# Interface mutations in a minibinder against a YCII-related domain-containing protein

A phenylalanine on a target helix gives this site its character. Around it on the same helix lie an arginine, a proline, an alanine, two lysines and a glutamine, so one face offers both greasy and polar or charged surface. The target is a YCII-related domain-containing protein, shown here as a sequence that may be a single domain of it. The binder is an 82-residue minibinder.

Target sequence: MATEQYFIIVPDLPSAPRLAVRPKHFAKISQESPTSLPRTLFGGAYLSSQPTPEATSTPEKWPFAGSSLVLELPAGSGEGAVKEWLKNDPYSTGGVWDWENARIFKFKAGVSNVKELSTGGAAAVATASGDGETEA

Starting binder sequence: SEEERIERRLRRLFRRLDELEEEEDPDPAEVRRVRRRLERTLRRQARLYGVRDNPLMIDFMYDPRGLAEFVEAVKELRRRRQ

The predicted pose of the binder on its target:
Amino acid sequence: MATEQYFIIVPDLPSAPRLAVRPKHFAKISQESPTSLPRTLFGGAYLSSQPTPEATSTPEKWPFAGSSLVLELPAGSGEGAVKEWLKNDPYSTGGVWDWENARIFKFKAGVSNVKELSTGGAAAVATASGDGETEA
Amino acid sequence: SEEERIERRLRRLFRRLDELEEEEDPDPAEVRRVRRRLERTLRRQARLYGVRDNPLMIDFMYDPRGLAEFVEAVKELRRRRQ
Repeated sequence: MATEQYFIIVPDLPSAPRLAVRPKHFAKISQESPTSLPRTLFGGAYLSSQPTPEATSTPEKWPFAGSSLVLELPAGSGEGAVKEWLKNDPYSTGGVWDWENARIFKFKAGVSNVKELSTGGAAAVATASGDGETEA
Repeated sequence: SEEERIERRLRRLFRRLDELEEEEDPDPAEVRRVRRRLERTLRRQARLYGVRDNPLMIDFMYDPRGLAEFVEAVKELRRRRQ
């Protein structure tokens, strides 16, 4: 099946309840089929700064600014399908994502070096789960 | 069933954690032990519902209640698909 990809950057709303909604967001991501479309190829939280080493154990203090992700959809789906898919995400319905300031780019993946972490570990914020280590 | 055994274990462990949190000066080693047992048991529960180990599971190792909310949300999503 022919497919197309989109790169999405969506800022958090002011005072977004990201940590409170995150369990539902991760649950939705964890139940997505890896072989059915639409699917998340890459995702993570973006930050306004890198956390200090001492902050790594206090995720509620991380400077979350929003989410970024790459979606794959059937060819011909268009940006409207991307918005529809993401507007149903718990981060949308739960008041985390600022859709007024979101950016959606048509995307062509060129390089990927993200590796799935072994059992008991994870690739840094680069997984489809998006908010991994930085959201705990 | 394994699911029922896991749920009984989680109830016992969360009750123990609640008791520790009500103490004025709980033994830190006991708190850590109960939290680690909760994390391992919740990871096992998540695997029953098809969730593979990944960064989400690692991120919850210090917050058993957040991980429990995650597992409950997974259960609800799977129920709706049936």

The phenylalanine is F26 of the target. In the starting complex, binder residues L56 and F60 on helix 3 and F70 on helix 4 all lie against it, and F70 also covers the target's P23, A27 and S30. Further along helix 4, binder residues R78 and R81 hydrogen-bond to the target's Q31. The structures and the judgements of binding are both computed, read from how a structure prediction model scores the interface, and nothing here is measured. Each design is compared with the reference, the most favorable design up to that point.

## Helix 4 over K28 and Q31

The first design carries the mutation L77E. In the starting binder, L77 lies on helix 4 against the target's A27 and K28. The mutation is computed to be favorable, and E77 becomes part of the reference. The new side chain keeps both contacts and adds Q31, while the binder shifts slightly in its pose. Y49 now makes a backbone hydrogen bond to Q31 and A73 reaches P23, though F70 loses S30 and V74 loses Q31. A likely reason is charge: a glutamate suits a neighborhood containing a lysine better than a leucine does.

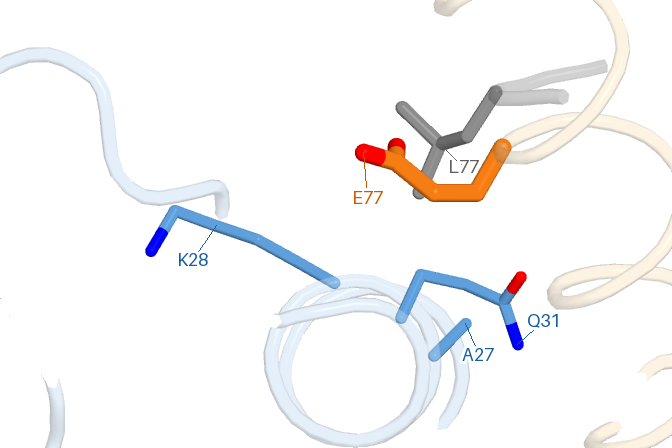
L77E on the binder, with the old side chain in gray, the new one in orange and the target's A27, K28 and Q31 in blue. Throughout, dashed lines are the polar contacts of just the one model drawn; a bond that most other predictions lack is treated as absent in the text.

## Helix 3 against R22 and F26

The next design combines F60Y+G66M. F60, on helix 3, rests against the target's P23 and F26, while G66, on helix 4, has no steady contact with the target. Together the mutations are computed to be favorable, and both enter the reference. Y60 lies against R22 and F26, its backbone hydrogen-bonds to R22, and its side chain hydrogen-bonds to the backbone of A45. M66 covers P23. Nearby, R52 reaches P34, M57 reaches F26 and M61 reaches R22, while A73 lets go of P23. Tyrosine probably helps by keeping the aromatic ring and adding a polar group, but this pair does not show how the gain divides between the two positions.

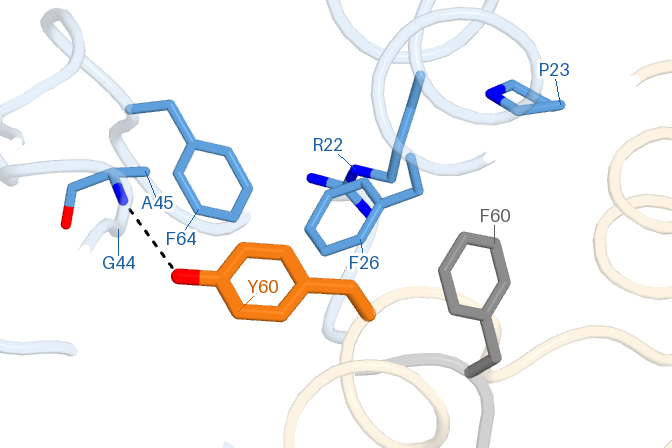
F60Y on the binder, beside the target's R22, P23, F26, G44, A45 and F64.

L56I+I58A changes two more residues of helix 3. In the reference, L56 sits against the target's L117, and I58 has no steady contact. The pair is computed to be about neutral, so the reference stays as it is. I56 only grazes V114, A58 remains without a steady contact, and R52 loses P34 as the pose shifts. The contacts do not explain why these losses carry so little cost.

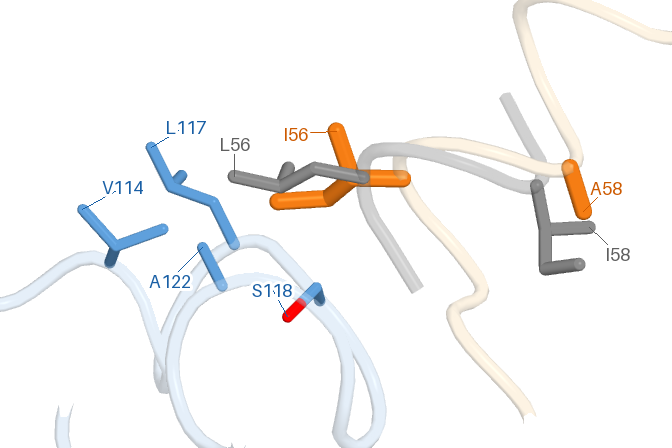
L56I and I58A on the binder, with the target's V114, L117, S118 and A122.

L56I+D59E pairs the same change at L56, which contacts L117, with one at D59, a helix 3 residue that has no steady contact. This design is computed to be unfavorable, and neither mutation is kept. I56 now meets R22 and F26, while E59 forms a salt bridge with R22 and lies against the target's P59. P55 also picks up L117. Against these gains, R52 loses P34, M57 loses F26 and the backbone hydrogen bond from Y60 to R22 disappears. The new salt bridge apparently does not make up for the shifted pose.

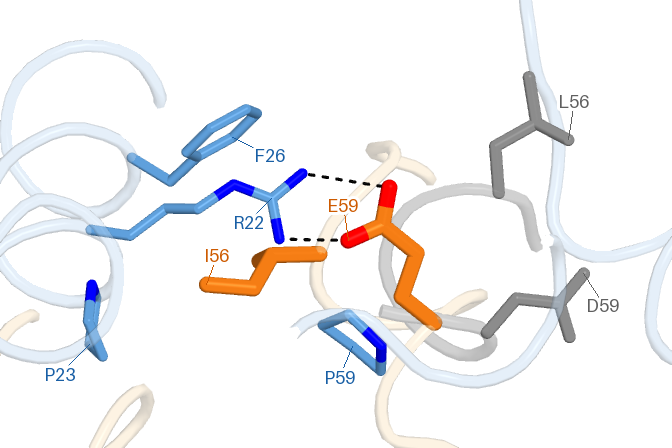
L56I and D59E on the binder, with the old binder laid onto the new pose, near the target's R22, P23, F26 and P59.

## The turn between helices 3 and 4

P55S+Y62E joins the start of helix 3 to the loop that follows it. P55 has no steady contact in this reference, whereas Y62 lies against the target's P59 and E60. The design is computed to be unfavorable and is set aside. S55 just grazes A124, and E62 has no steady contact. L56 moves to S30 and D59 gains a salt bridge with R22 as well as contact with P59, but R52, M57 and the Y60 backbone lose P34, F26 and R22 respectively. One plausible cause is that a glutamate at 62 brings negative charge towards the target's own E60, although P55S may contribute.

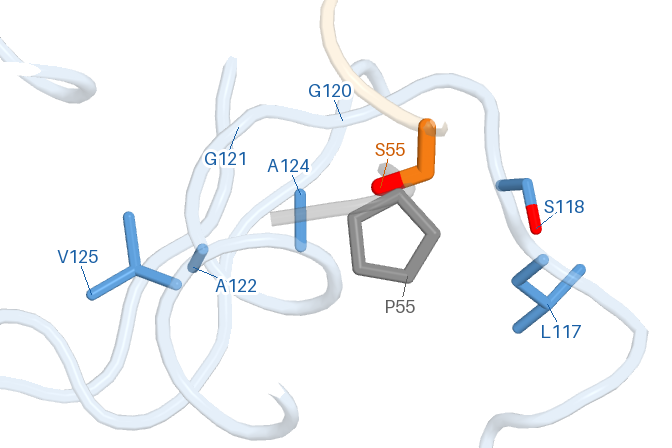
P55S on the binder, with the target's L117, S118, G120, G121, A122, A124 and V125.

G50T+M61A alters two loops. G50 lies only loosely near the target's S30 and Q31, while M61 nestles among R22, P23 and F26. The combination is computed to be strongly unfavorable, and the reference is unchanged. The model no longer places the binder with confidence, so its new contacts cannot be read. Alanine is probably too small to replace methionine in this greasy spot, but the share owed to G50T is unknown.

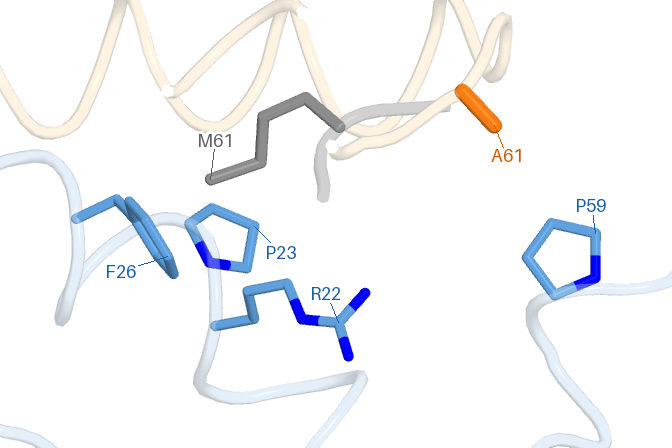
M61A on the binder, with the variant laid onto the earlier pose, near the target's R22, P23, F26 and P59.

R36H+Y62H returns to the loop tyrosine, which contacts the target's P59 and E60, and adds a change at R36 on helix 2, which has no steady contact. It is computed to be unfavorable, so Y62 and R36 stay. H62 merely skims S57, and H36 still touches nothing steadily. L56 gains F26, D59 gains a salt bridge with R22 and A73 gains P23, yet the contacts of R52 with P34, M57 with F26 and the Y60 backbone with R22 are lost. Histidine's smaller ring may cover this edge less well than tyrosine does.

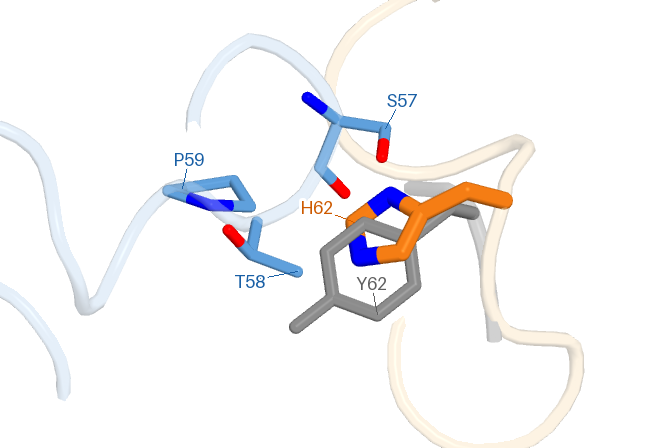
Y62H on the binder, with the old binder laid onto the new pose, near the target's S57, T58 and P59.

G50N tests the first loop by itself, where G50 lies loosely beside the target's S30 and Q31. The mutation is computed to be neutral, or very nearly so, and the reference keeps its glycine. N50 has the same loose contact with the same two residues, which fits the lack of change: the added polar side chain finds no firm partner.

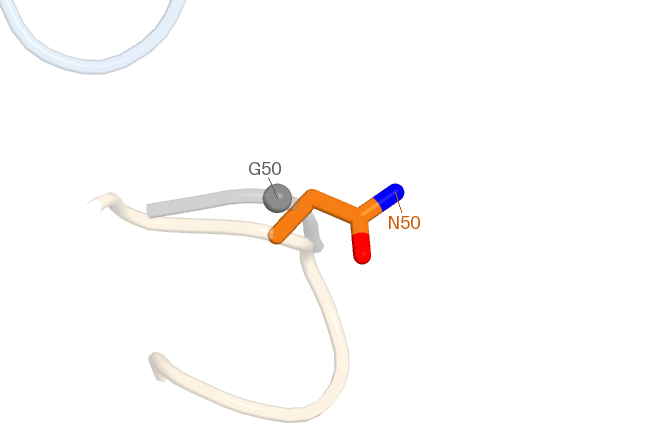
G50N on the binder, where no target residue is close enough to be drawn.

## Aromatic and charged anchors at 60 and 77

L56M+Y60W changes two helix 3 residues. L56 contacts the target's L117. Y60 lies against R22 and F26, with a backbone hydrogen bond to R22 and a side-chain hydrogen bond to the backbone of A45. The pair is computed to be unfavorable and does not replace the reference. W60 keeps the backbone bond and its neighbors and adds F64, but the bond to A45 is gone. M56 only brushes E116, M57 gains I29 and M61 loses P23. Tryptophan's extra bulk seems not to repay the lost hydrogen bond, though L56M may also matter.

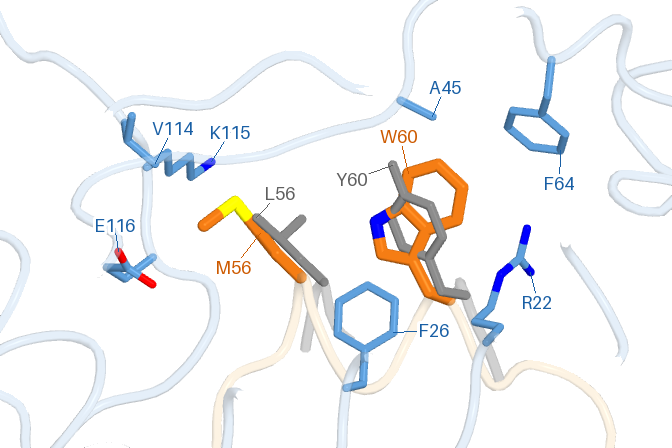
Y60W and L56M on the binder, with the target's R22, F26, A45, F64, V114, K115 and E116.

Y60W+E77Q places the same tryptophan beside a change on helix 4. Y60 has the contacts just described, and E77 lies against the target's K28 and Q31. This design, too, is computed to be unfavorable, and both original residues remain. W60 again gains F64 and loses the bond to A45. The side chain of Q77 hydrogen-bonds to the backbone of K24 and K28 and touches A27 and K28, but it leaves Q31, and M61 loses both R22 and P23. Glutamine can form hydrogen bonds but lacks the negative charge, which may count beside lysines.

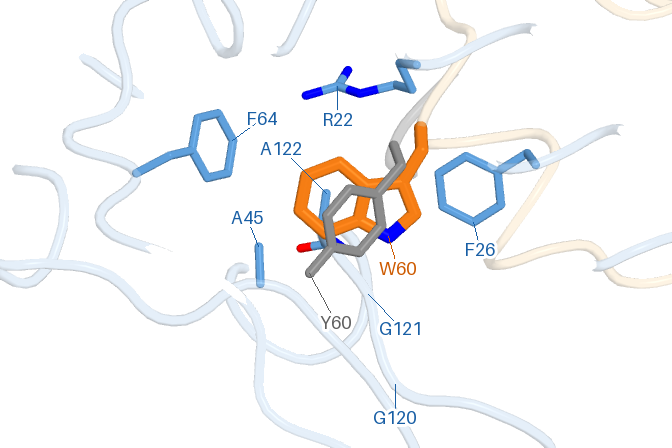
Y60W on the binder, with the target's R22, F26, A45, F64, G120, G121 and A122.

E77L puts the starting leucine back in place of E77, which touches the target's K28 and Q31. Alone, the mutation is computed to be unfavorable, and the glutamate stays. L77 meets A27 and K28 but not Q31, and in the shifted pose the side chain of Y60 loses its hydrogen bond to A45. The result agrees with the first design: an acidic side chain appears to suit this part of the target better than a purely greasy one.

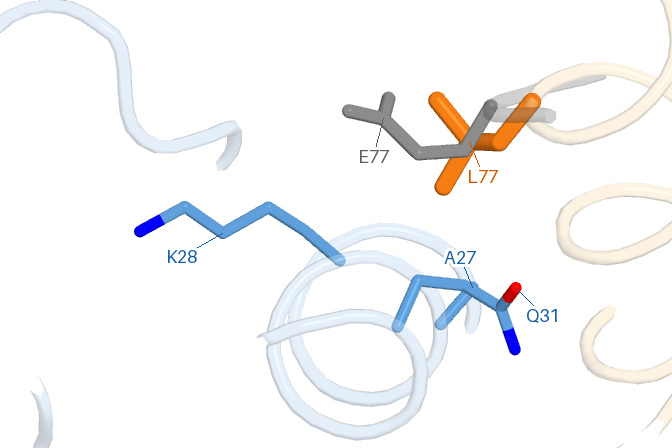
E77L on the binder, with the target's A27, K28 and Q31.

## The loop beside S30 and P34

R52M changes a loop residue that lies against the target's P34. As a single mutation it is computed to be unfavorable, and R52 is retained. M52 has no steady contact with the target, and no other contact changes. The lost contact with P34 is therefore the likeliest reason. Methionine is greasy but shorter than arginine, and here it does not take over the role.

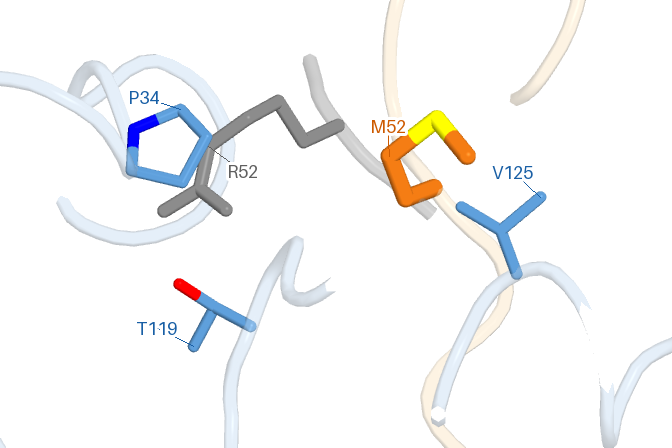
R52M on the binder, with the target's P34, T119 and V125.

Y49W+V51F enlarges two residues on either side of G50. Y49, at the end of helix 2, makes a backbone hydrogen bond to the target's Q31, and V51 lies against S30. The pair is computed to be unfavorable and goes no further. W49 just brushes Q31, while F51 still covers S30 and M57 gains I29. R52 loses P34, the side chain of Y60 loses its bond to A45 and F70 loses S30. The added bulk may disturb the fit, but the two positions cannot be told apart.

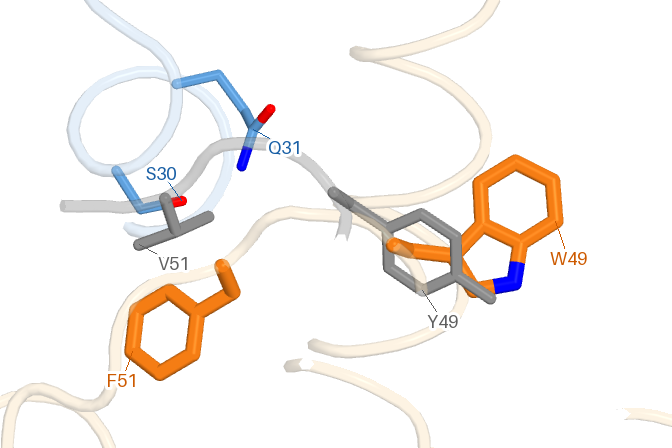
V51F and Y49W on the binder, with the target's S30 and Q31.

## The greasy face of helix 4

D59R+V74A spans both binding helices. D59 has no steady contact, and V74 lies against the target's A27. The design is computed to be strongly unfavorable and is dropped. R59 also lacks a steady contact. A74 makes a backbone hydrogen bond to Q31 but no longer covers A27, while Y60 loses its side-chain bond to A45 and R78 loses its hold on Q31. Alanine's smaller size may leave A27 poorly covered, although D59R could share the blame.

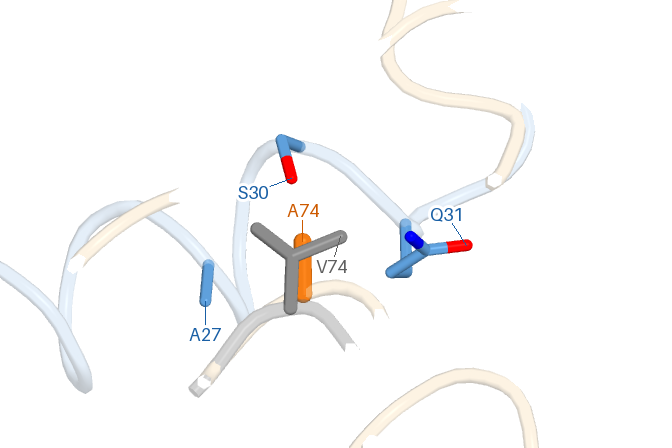
V74A on the binder, with the target's A27, S30 and Q31.

D53K+F70L pairs a loop residue with a central one. D53 only skims the target's A122, whereas F70 spreads over P23, F26, A27 and S30. The combination is computed to be strongly unfavorable, leaving the reference untouched. The binder's placement becomes too uncertain for its contacts to be read. Leucine is smaller than phenylalanine and has no aromatic ring, so it probably covers this face less well, but D53K is not ruled out as a cause.

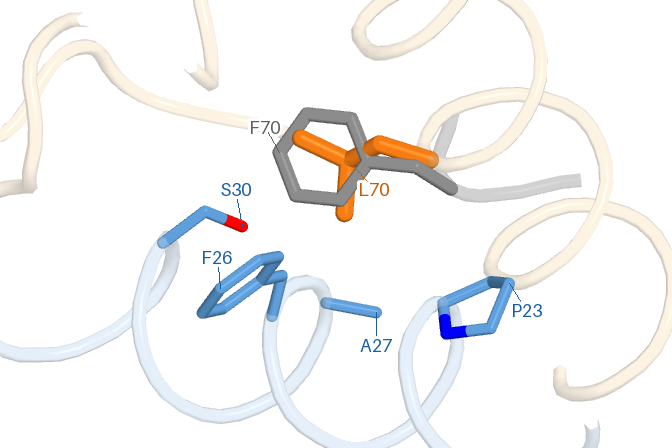
F70L on the binder, with the target's P23, F26, A27 and S30.

## Helix 3 and its first turn

I58A+D59E brings together two helix 3 mutations at positions that have no steady contact with the target. The pair is computed to be favorable, and the reference now carries both A58 and E59. A58 still has no steady contact, and E59 only brushes the target's P59. The contacts do not explain the gain, and the pair does not show which mutation matters.

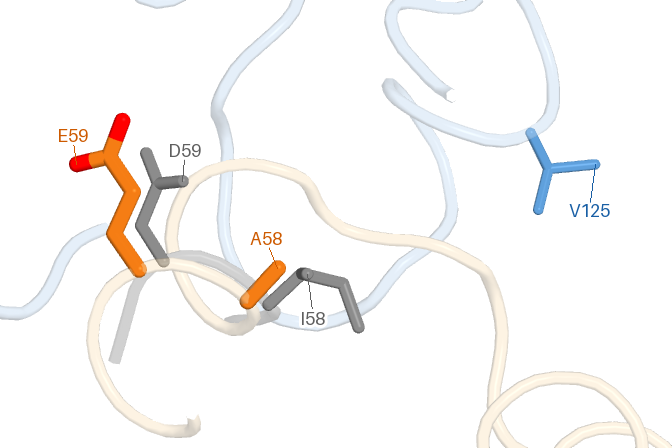
D59E and I58A on the binder, with the target's V125.

Y60F removes only the hydroxyl group of Y60. In the reference, that tyrosine lies against the target's R22, F26 and F64, its backbone hydrogen-bonds to R22 and its side chain hydrogen-bonds to the backbone of A45. The mutation is computed to be unfavorable, and Y60 stays. F60 contacts R22, P23 and F26, but both hydrogen bonds are missing. L56 gains F26, I29 and S30, while V51, M57 and M61 lose S30, F26 and R22 respectively. Phenylalanine keeps the ring but cannot make the side-chain hydrogen bond, which is probably part of the cost.

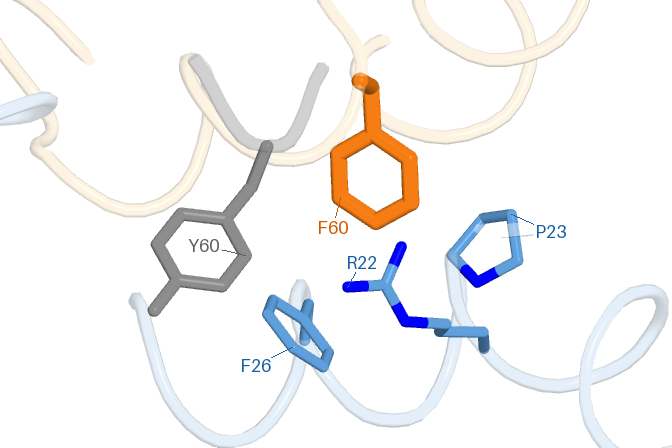
Y60F on the binder, with the old binder laid onto the new pose, near the target's R22, P23 and F26.

V51H+P55H places a histidine in the loop and another at the start of helix 3. V51 lies against the target's S30, and P55 against L117. The pair is computed to be strongly unfavorable, and the reference stands. H51 only grazes S30 and Q31, and H55 has no steady contact. M57 gains S30, but R78 no longer lies against Q31. Histidine is more polar than valine or proline, which may suit these contacts poorly, though the design does not separate the two positions.

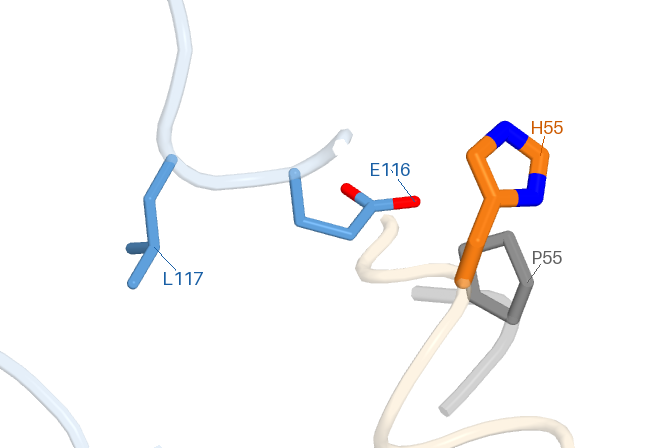
P55H on the binder, with the target's E116 and L117.

## The resulting complex

The most favorable design overall is the one that introduces I58A+D59E. Relative to the starting binder it carries I58A, D59E, F60Y, G66M and L77E, and it is computed to be strongly favorable against that start.

Final binder sequence: SEEERIERRLRRLFRRLDELEEEEDPDPAEVRRVRRRLERTLRRQARLYGVRDNPLMAEYMYDPRMLAEFVEAVKEERRRRQ

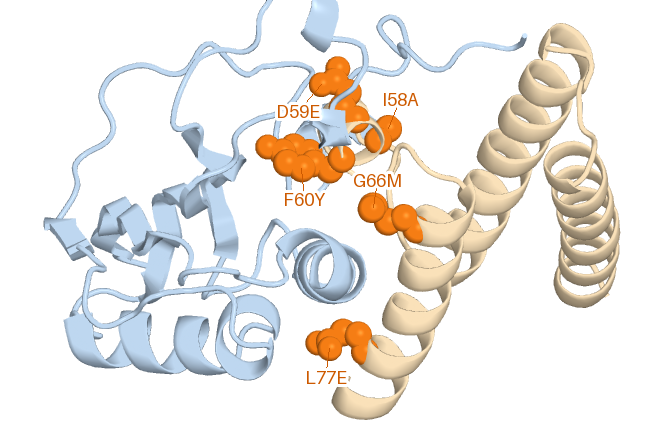
The whole final complex, with the target in pale blue, the binder in pale orange and the side chains that differ from the start as orange spheres.

## What this target wants from a binder

The predictions favor a binder that lays two helices across the target's R22 to Q31 helix and matches its mixed surface. Position 60 wants a tyrosine, which combines an aromatic ring against R22 and F26 with a side-chain hydrogen bond to the backbone of A45. Phenylalanine alone is computed to be worse, and tryptophan is worse in both of its pairings. Position 77 wants a glutamate near K28 and Q31. Leucine is less favorable whether it is the residue replaced or the one put back, while glutamine is tested only alongside Y60W.

The greasy contacts appear to need size. F70 over P23, F26, A27 and S30, M61 over R22, P23 and F26, and V74 over A27 are each best left alone, since every design that shrinks one of them is strongly unfavorable. Each of those designs carries a second mutation, so the warning is firm for the pairs and only probable for the single positions. M66 adds cover over P23, but its own value is not isolated.

At the edges, R52 is worth keeping for its contact with P34, as its replacement by methionine alone shows. Y62 seems to serve best as a large aromatic residue beside P59 and E60, where both glutamate and histidine accompany losses. V51 and P55 look better small and greasy than polar, and a larger aromatic residue at 51 brings no benefit in its one pairing. L56 is less clear, because isoleucine there is neutral in one pair and unfavorable in another. G50 tolerates asparagine.

Positions 58 and 59 call for caution. Alanine and glutamate are favorable there together, but the contacts give no reason, and D59E paired with L56I is unfavorable. A new salt bridge to R22 is therefore no sure sign of improvement: in the designs that form one, other contacts are lost and the prediction worsens. What the predictions advise against is trading the established contacts with R22, F26, A45 and P34 for a single new one.